Client: The target is a DUF6973 domain-containing protein from Escherichia coli.

Target sequence: LQMTNMISYQGLVRTFPNSAYQFGYDMDAIVGGAHNGAADAMRHCYLMCRMTKTFGSTIADVIGKNHEAAGDRQGQPAKERIMDLKNNTVGIACGDFSAKCSDACIEKYNTGQLFGLDGIKADNPIKAKQGSSDASNY

Starting minibinder: DDRSYSKITVRDDDDDGDDTKIVTIEGPPDEETGETVTIEAVIKGDLVTLFVRTIDADGNVTDEDRTVPLSEFKIFLRFFEDNPLVRALLQ

Modelled complex:
Amino acid sequence: LQMTNMISYQGLVRTFPNSAYQFGYDMDAIVGGAHNGAADAMRHCYLMCRMTKTFGSTIADVIGKNHEAAGDRQGQPAKERIMDLKNNTVGIACGDFSAKCSDACIEKYNTGQLFGLDGIKADNPIKAKQGSSDASNY
Amino acid sequence: DDRSYSKITVRDDDDDGDDTKIVTIEGPPDEETGETVTIEAVIKGDLVTLFVRTIDADGNVTDEDRTVPLSEFKIFLRFFEDNPLVRALLQ
């Protein structure tokens, strides 16, 4: 079964980009914003949190900066880059101090500490909560 | 127009009779602090030892290291996959 393959591939530590995609999808289903919105901000936070736990904050920072340089090559607007870098910084801090990246990044969103376009912090009447995928375990 | 913040080199090191690949990744100086970060990844079989050196503007050096499976290091490498040397390693 493909489900058995997903479970056996569940060395989720080895699939950070995939589990970050799953976390982003979970958040989009709850609060929306998969593209430059709330779910996207939480996905950046989660990915960088997981990278920090695996490689340390120094390597995670290098990854984040290089990823945003690639976005510049593809014509990404500067305000999207600034938003992504700010959310990456929040995610790195989560990796240094939290036990679980999913919990930490939901909390950062719910307390207005993640960034939207033009640097405006969300005033969030809709709160995020844990999703149903295995990304919630990390 | 420089579209990469990191210099990446790949070399083979057969001096000790092993097939060892060494990947060096050097970030540009931080615009605010002048700090530089260099990562040297020593790949032996299915394990990678990452040596991370940070040099601040005063010349103070901080070194750290850790070992990760090659499979996890390949996840890291995909963030640099525009570099053809990196793409060769990912095959």
């Amino acid at each position: 079964l493909q489900m058995t393959n997903m479970i056996s591939y569940q060395g989720l530590v080895r699939t950070f980009p995939n589990s970050a995609y799953q976390f982003g999808y979970d958040m989009d289903a709850i609060v929306g914003g998969a593209h430059n919105g709330a779910a996207d901000a939480m996905r950046h936070c989660y990915l960088m949190c997981r990278m920090t736990k695996t490689f340390g904050s120094t390597i995670a920072d290098v990854i984040g900066k290089n990823h945003e340089a690639a976005g510049d090559r593809q014509g990404q607007p500067a305000k999207e880059r600034i938003m992504d870098l700010k959310n990456n910084t929040v995610g790195i801090a989560c990796g240094d101090f939290s036990a679980k990246c999913s919990d930490a990044c939901i909390e950062k969103y719910n307390t207005g500490q993640l960034f939207g376009l033009d640097g405006i912090k969300a005033d969030n009447p809709i709160k995020a909560k844990q999703g149903s995928s295995d990304a919630s375990n990390y | 127009d420089d579209r990469s913040y990191s210099k990446i080199t790949v070399r083979d090191d057969d001096d000790d009779g092993d097939d060892t690949k060494i990947v060096t990744i050097e970030g540009p100086p931080d615009e605010e602090t002048g700090e530089t970060v260099t990562i040297e990844a020593v790949i032996k079989g299915d394990l990678v030892t990452l040596f991370v050196r940070t040099i601040d503007a005063d010349g103070n050096v901080t070194d750290e290291d850790r070992t990760v499976p090659l499979s996890e290091f390949k996840i890291f490498l995909r963030f640099f996959e525009d570099n053809p040397l990196v793409r060769a390693l990912l095959q």

Consultant: All structures and outcomes here come from computer predictions, not laboratory measurements.

Client: What does the first round's mutation, Ser6Tyr in a binder loop, do?

Consultant: It is predicted to bind better, and becomes the working design. Serine only grazes the target's Val62 and Asn66, whereas tyrosine rests against both. The larger ring probably covers helix surface that serine leaves exposed.

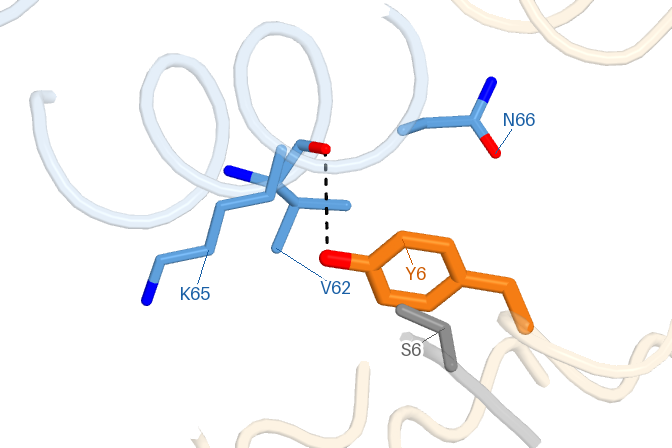
Ser6Tyr near target Val62, Lys65 and Asn66, with the old side chain gray, the new one orange and target residues blue. Each close-up shows one of several predicted models, with close polar atoms joined by dashes; the discussion ignores those that don't recur across predictions.

Client: Next, Ile75Phe and Phe80His, both in the binder's helix?

Consultant: Predicted binding is far worse, so both are dropped. Ile75 lies against the target's Arg14, Phe16 and Pro17, and Phe80 against its Asn66, but the variant cannot be placed reliably. Crowding at 75 or added polarity at 80 could be responsible.

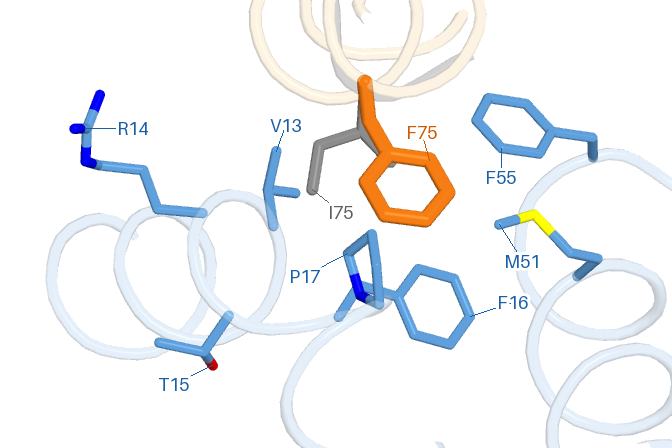
Ile75Phe laid onto the earlier design's pose, near target Arg14, Phe16 and Pro17.

Client: And Glu72Ala with Phe76Leu, in the same helix?

Consultant: This pair is predicted to bind better and joins the working design. Leu76 meets the same hydrophobic target residues as the phenylalanine: Phe55, Ile59 and Ile63. Glu72 leans on target Thr54, while alanine just brushes Thr54 and Phe55. The binder shifts, and its Ile75 leaves target Pro17. Smaller side chains may let the helix settle more comfortably, though neither mutation can take sole credit.

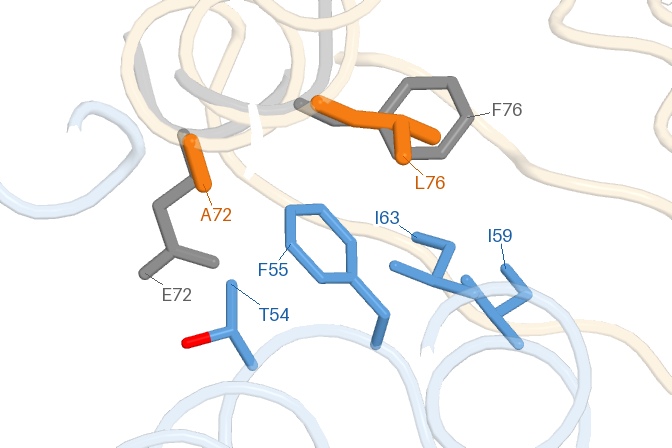
Phe76Leu and Glu72Ala near target Thr54, Phe55, Ile59 and Ile63, with the old binder laid onto the new pose.

Client: How about the loop mutations Ser4Gly and Gly27Met?

Consultant: The prediction is for better binding, and both carry forward. Position 4 stays marginal, near target Arg73. Gly27 has no lasting contact, but methionine reaches the target's Val62 and Asn66, which binder Tyr6 gives up. Its flexible, nonpolar chain plausibly suits that surface. Elsewhere, binder Leu50 gains target Phe55, binder Phe80 gains target Ile63, and binder Arg66 hydrogen-bonds to the backbone of target Lys53.

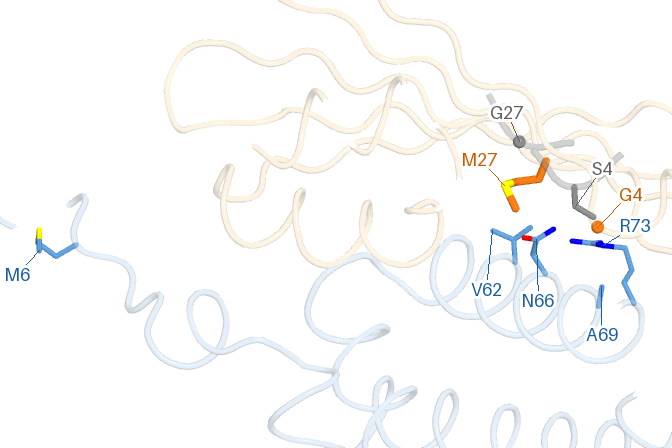
Ser4Gly and Gly27Met near target Val62, Asn66 and Arg73.

Client: What about Glu64Asp, in the binder's fifth strand, with Ile75Glu?

Consultant: Predicted binding is about the same, so the working design stays. The shorter aspartate loses Glu64's hydrogen bond to target Thr58. Glu75 touches target Phe16 as isoleucine does, and binder Glu81 gains a salt bridge with target Arg14. These changes may cancel, or each may matter little.

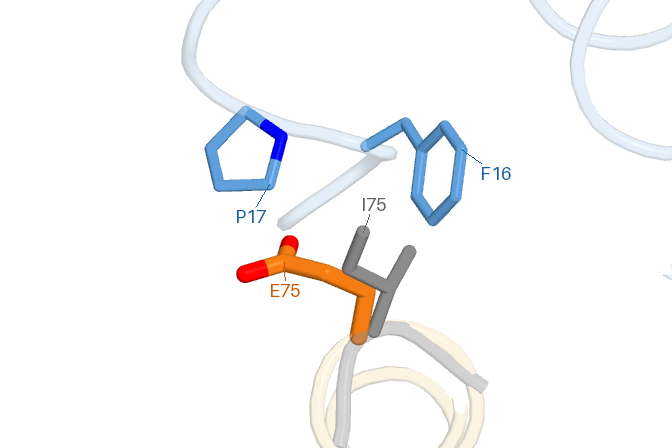
Ile75Glu near target Phe16 and Pro17, with the old binder laid onto the new pose.

Client: What happens with Phe79Trp in the helix?

Consultant: It is predicted to bind about as well, and is not kept. Phenylalanine contacts the target's Met51 and Ile63; tryptophan also reaches Ile7, Leu12, Leu47, Met48 and His67. The binder's Asp1 gains a salt bridge to target Arg73, but its Arg3 comes near that same positive charge, and its Arg66 loses the bond to target Lys53. There seems to be room for a larger ring, without net benefit.

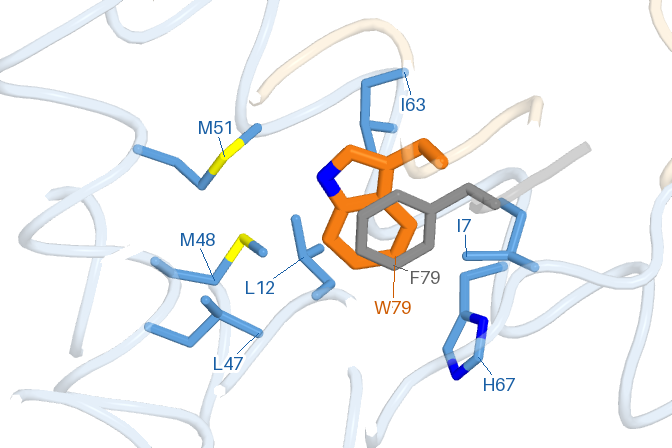
Phe79Trp among target Ile7, Leu12, Leu47, Met48, Met51, Ile63 and His67.

Client: And Tyr5Glu, in the binder's opening loop?

Consultant: Again, predicted binding hardly changes, and we leave it out. Tyr5 has no stable partner, and glutamate only skims the target's Thr4 and Met6, which suggests a peripheral position. Binder Arg66 loses its bond to target Lys53 here too, apparently at little cost.

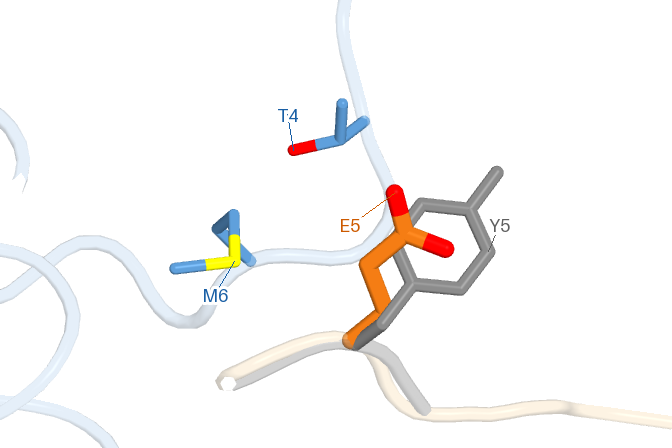
Tyr5Glu near target Thr4 and Met6, with the old binder laid onto the new pose.

Client: Suppose we combine Tyr5Trp with Leu76Phe?

Consultant: That is predicted to bind worse, so neither stays. Trp5 picks up target Asn5, and Phe76 keeps leucine's partners, target Phe55, Ile59 and Ile63. However, binder Leu50 loses target Phe55, and binder Arg66 loses target Lys53 and Thr54. The bulkier ring at 76 may push the neighboring strands away, though Trp5 could contribute.

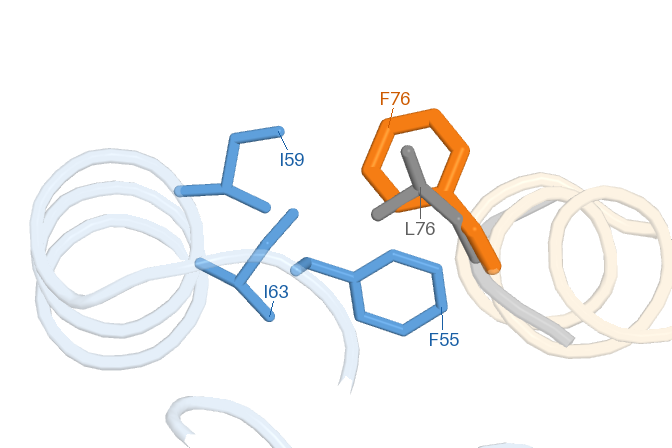
Leu76Phe beside target Phe55, Ile59 and Ile63, with the old binder laid onto the new pose.

Client: What does Leu76Asn do on its own?

Consultant: It is predicted to bind far worse and is discarded. The binder takes a different pose, with asparagine off the target's Phe55, Ile59 and Ile63 and only glancing past Thr54 and Gly56. Asparagine is close to leucine in size, so polarity is the likely problem: that patch offers an amide few hydrogen-bond partners.

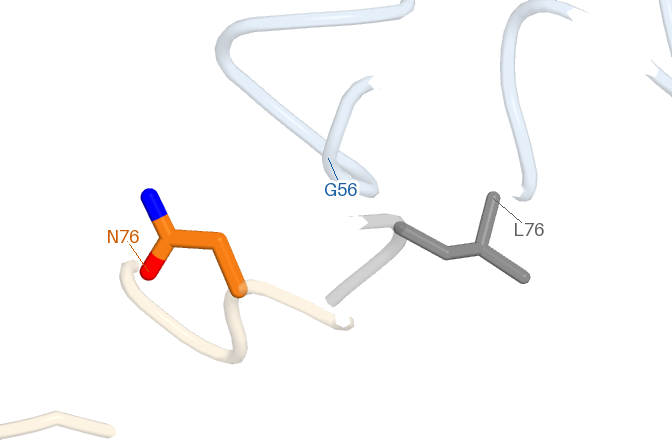
Leu76Asn near target Gly56, with the old binder laid onto the new pose.

Client: And Pro69Val, in the fifth strand just before the helix?

Consultant: Far worse binding is predicted, so proline remains. It sits against target Tyr9, while the valine variant yields no trustworthy arrangement. Proline stacks well on aromatic rings and restricts the backbone, so it may both make a contact and position the helix.

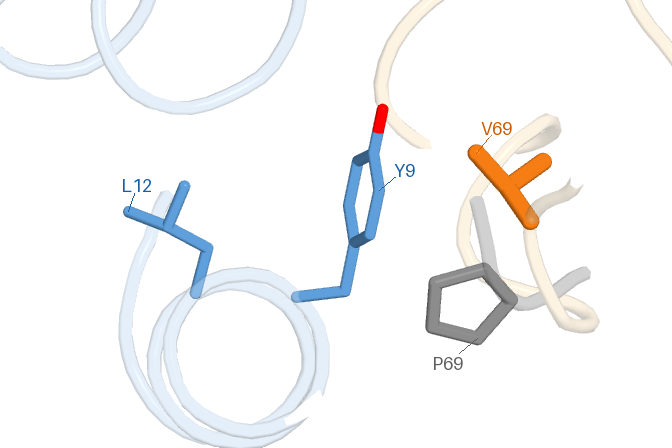
Pro69Val near target Tyr9 and Leu12.

Client: How does Glu64Leu fare together with Ala72Leu?

Consultant: The pair is predicted to bind worse and is set aside. Leu64 cannot make glutamate's hydrogen bond to target Thr58. Ala72 nestles against target Phe55 in the working design, whereas Leu72 meets Thr54, and binder Ile75 returns to target Pro17. This resembles the arrangement with Glu72, hinting that bulk here undoes the helix's shift.

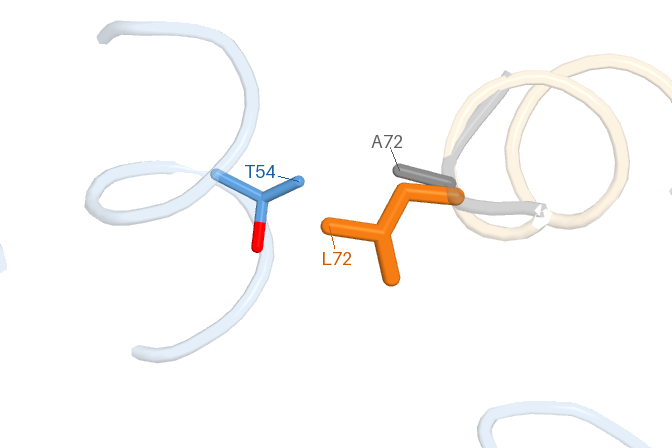
Ala72Leu beside target Thr54, with the old binder laid onto the new pose.

Client: What about Arg66Pro, in the fifth strand, with Ala72Gly?

Consultant: Predicted binding is worse, and the working design stands. Binder Arg66 hydrogen-bonds to the backbone of target Lys53 and Phe55 and lies along Thr54 and Phe55, at the end of a helix where free carbonyls suit arginine. Proline cannot donate those bonds, and both it and Gly72 scarcely reach Phe55. Proline can also distort a strand and glycine loosen a helix, so either could be at fault.

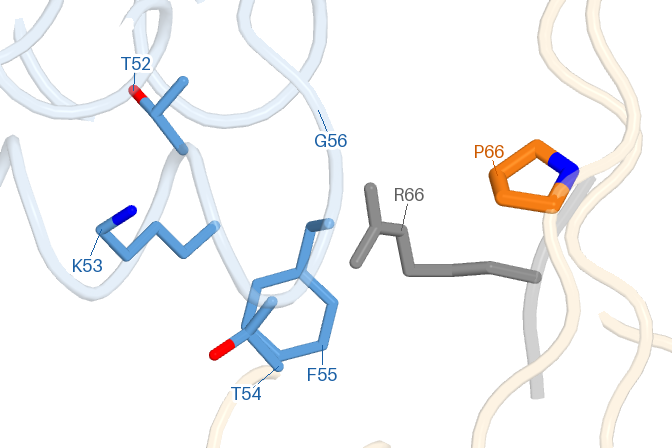
Arg66Pro beside target residues Thr52 through Gly56.

Client: And Met27Gln alone?

Consultant: It is predicted to bind worse, so methionine stays. Glutamine has similar length, yet hardly meets target Val62 and loses target Asn66. Binder Tyr6 regains Asn66 and binder Phe79 reaches target Leu47, without making up the difference. Methionine's nonpolar character therefore seems to matter.

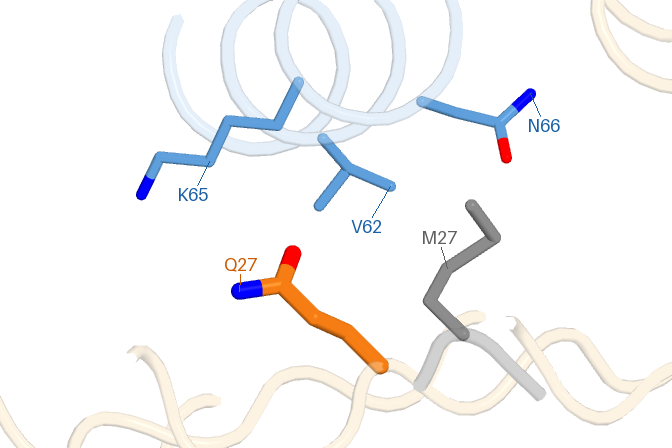
Met27Gln near target Val62, Lys65 and Asn66.

Client: What if Met27Pro comes with Leu76Phe?

Consultant: Worse binding is predicted here too, and both are left behind. Proline keeps target Val62 but falls short of Asn66. Phe76 retains leucine's partners, while binder Leu50 loses target Phe55 and binder Phe80 loses target Ile63. That echoes the earlier Leu76Phe variant, though neither isolates the mutation.

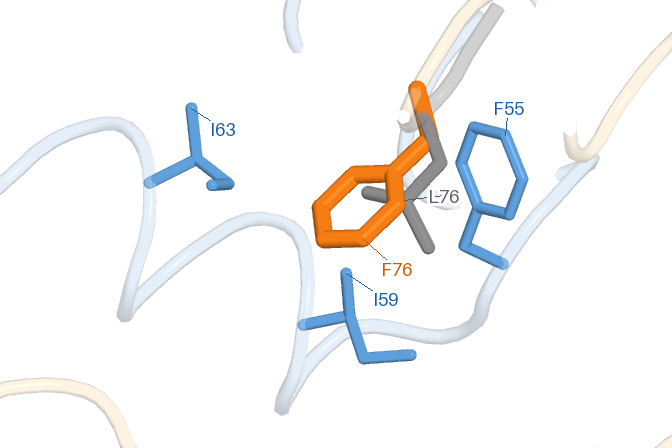
Leu76Phe against target Phe55, Ile59 and Ile63, with the old binder laid onto the new pose.

Client: Next, Arg3Gln in the opening loop, with Arg66Tyr?

Consultant: This variant is predicted to bind worse and is not adopted. Gln3 gains a backbone hydrogen bond with target Arg73, which Arg3 only approaches. Tyr66 rests on target Gly56 without arginine's backbone bonds, and binder Leu50 loses target Phe55. Losing arginine's hold on the helix end is the likelier cause.

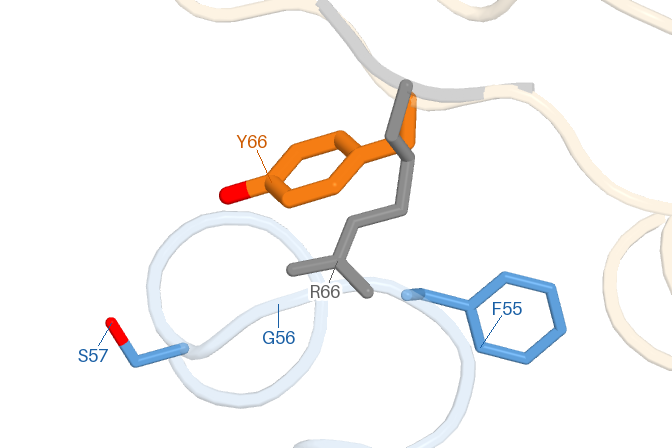
Arg66Tyr near target Phe55, Gly56 and Ser57, with the old binder laid onto the new pose.

Client: And Arg3Ser with Glu64Leu?

Consultant: Predicted binding is essentially unchanged, so nothing carries forward. Ser3 gives up a faint contact with target Arg73, Leu64 again lacks the bond to target Thr58, and binder Leu50 slips off target Phe55. None seems essential, which points toward Ala72Leu as the trouble in the earlier round with Glu64Leu.

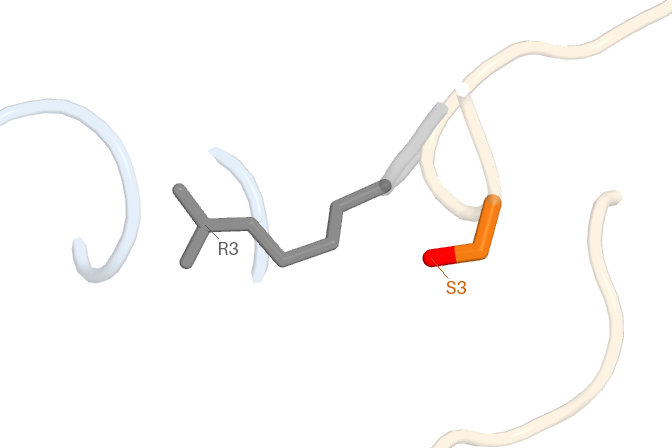
Arg3Ser, with the old binder laid onto the new pose and no target residue close enough to draw.

Client: How about Arg66Tyr with Phe80Leu?

Consultant: Together they are predicted to bind far worse, and are dropped. Tyr66 touches target Phe55 and Gly56 but again lacks arginine's hydrogen bonds. Leu80 contacts target Ile7 in place of phenylalanine's partner, Ile63. The decline exceeds that of the other Arg66Tyr variant, suggesting Phe80 matters, although that variant also carries Gln3.

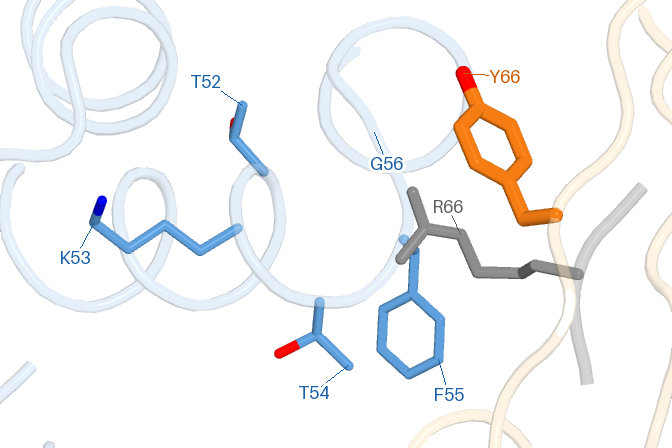
Arg66Tyr beside target residues Thr52 through Gly56.

Client: And Leu76Lys with Phe79Gln?

Consultant: The prediction is far worse binding, so neither is kept. Leu76 and Phe79 together cover the target's Met51, Phe55, Ile59 and Ile63, and the variant finds no dependable position. Burying a charge and an amide against that hydrophobic surface is probably too costly.

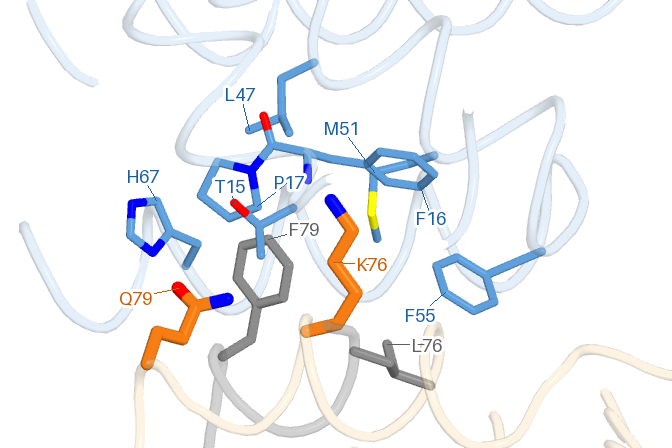
Leu76Lys and Phe79Gln laid onto the earlier design's pose, near target Phe16, Leu47, Met51 and Phe55.

Client: Which design comes out best overall?

Consultant: The one carrying Ser4Gly, Ser6Tyr, Gly27Met, Glu72Ala and Phe76Leu. It is predicted to bind far better than the start, with a confidently modelled interface.

Final sequence: DDRGYYKITVRDDDDDGDDTKIVTIEMPPDEETGETVTIEAVIKGDLVTLFVRTIDADGNVTDEDRTVPLSAFKILLRFFEDNPLVRALLQ

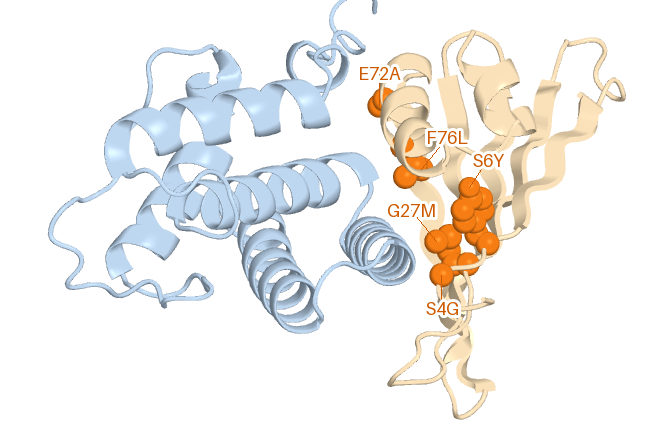
The final complex, with the target pale blue, the binder pale orange and side chains that differ from the start as orange spheres.

Client: So what does this target want from a binder?

Consultant: The predictions favor well-fitted hydrophobic cover of the target's Met51, Phe55, Ile59 and Ile63. On the binder's helix, that means leucine at 76, an aromatic ring at 79, and probably phenylalanine at 80 and alanine at 72. The binder's strands add Val37, Ile39, Leu50 and Val52 against target Phe55, Thr58, Ile59 and Val62, though no round varies them.

Around that center, the predictions favor the binder's nonpolar Met27 over target Val62 and Asn66, its Pro69 against target Tyr9, and its Arg66 bonding to the target backbone near Phe55. Binder Asp30 also forms a salt bridge with target Lys65, whose value is untested. Binder positions 3, 5 and 64 appear more forgiving.

They argue against polar side chains at binder positions 27 and 76 and against replacing Pro69. On the weaker evidence of paired mutations, also avoid extra bulk at 72 or 76, polarity at 79, and replacing Arg66 or Phe80. As Trp79 shows, touching more of the target does not by itself improve predicted binding.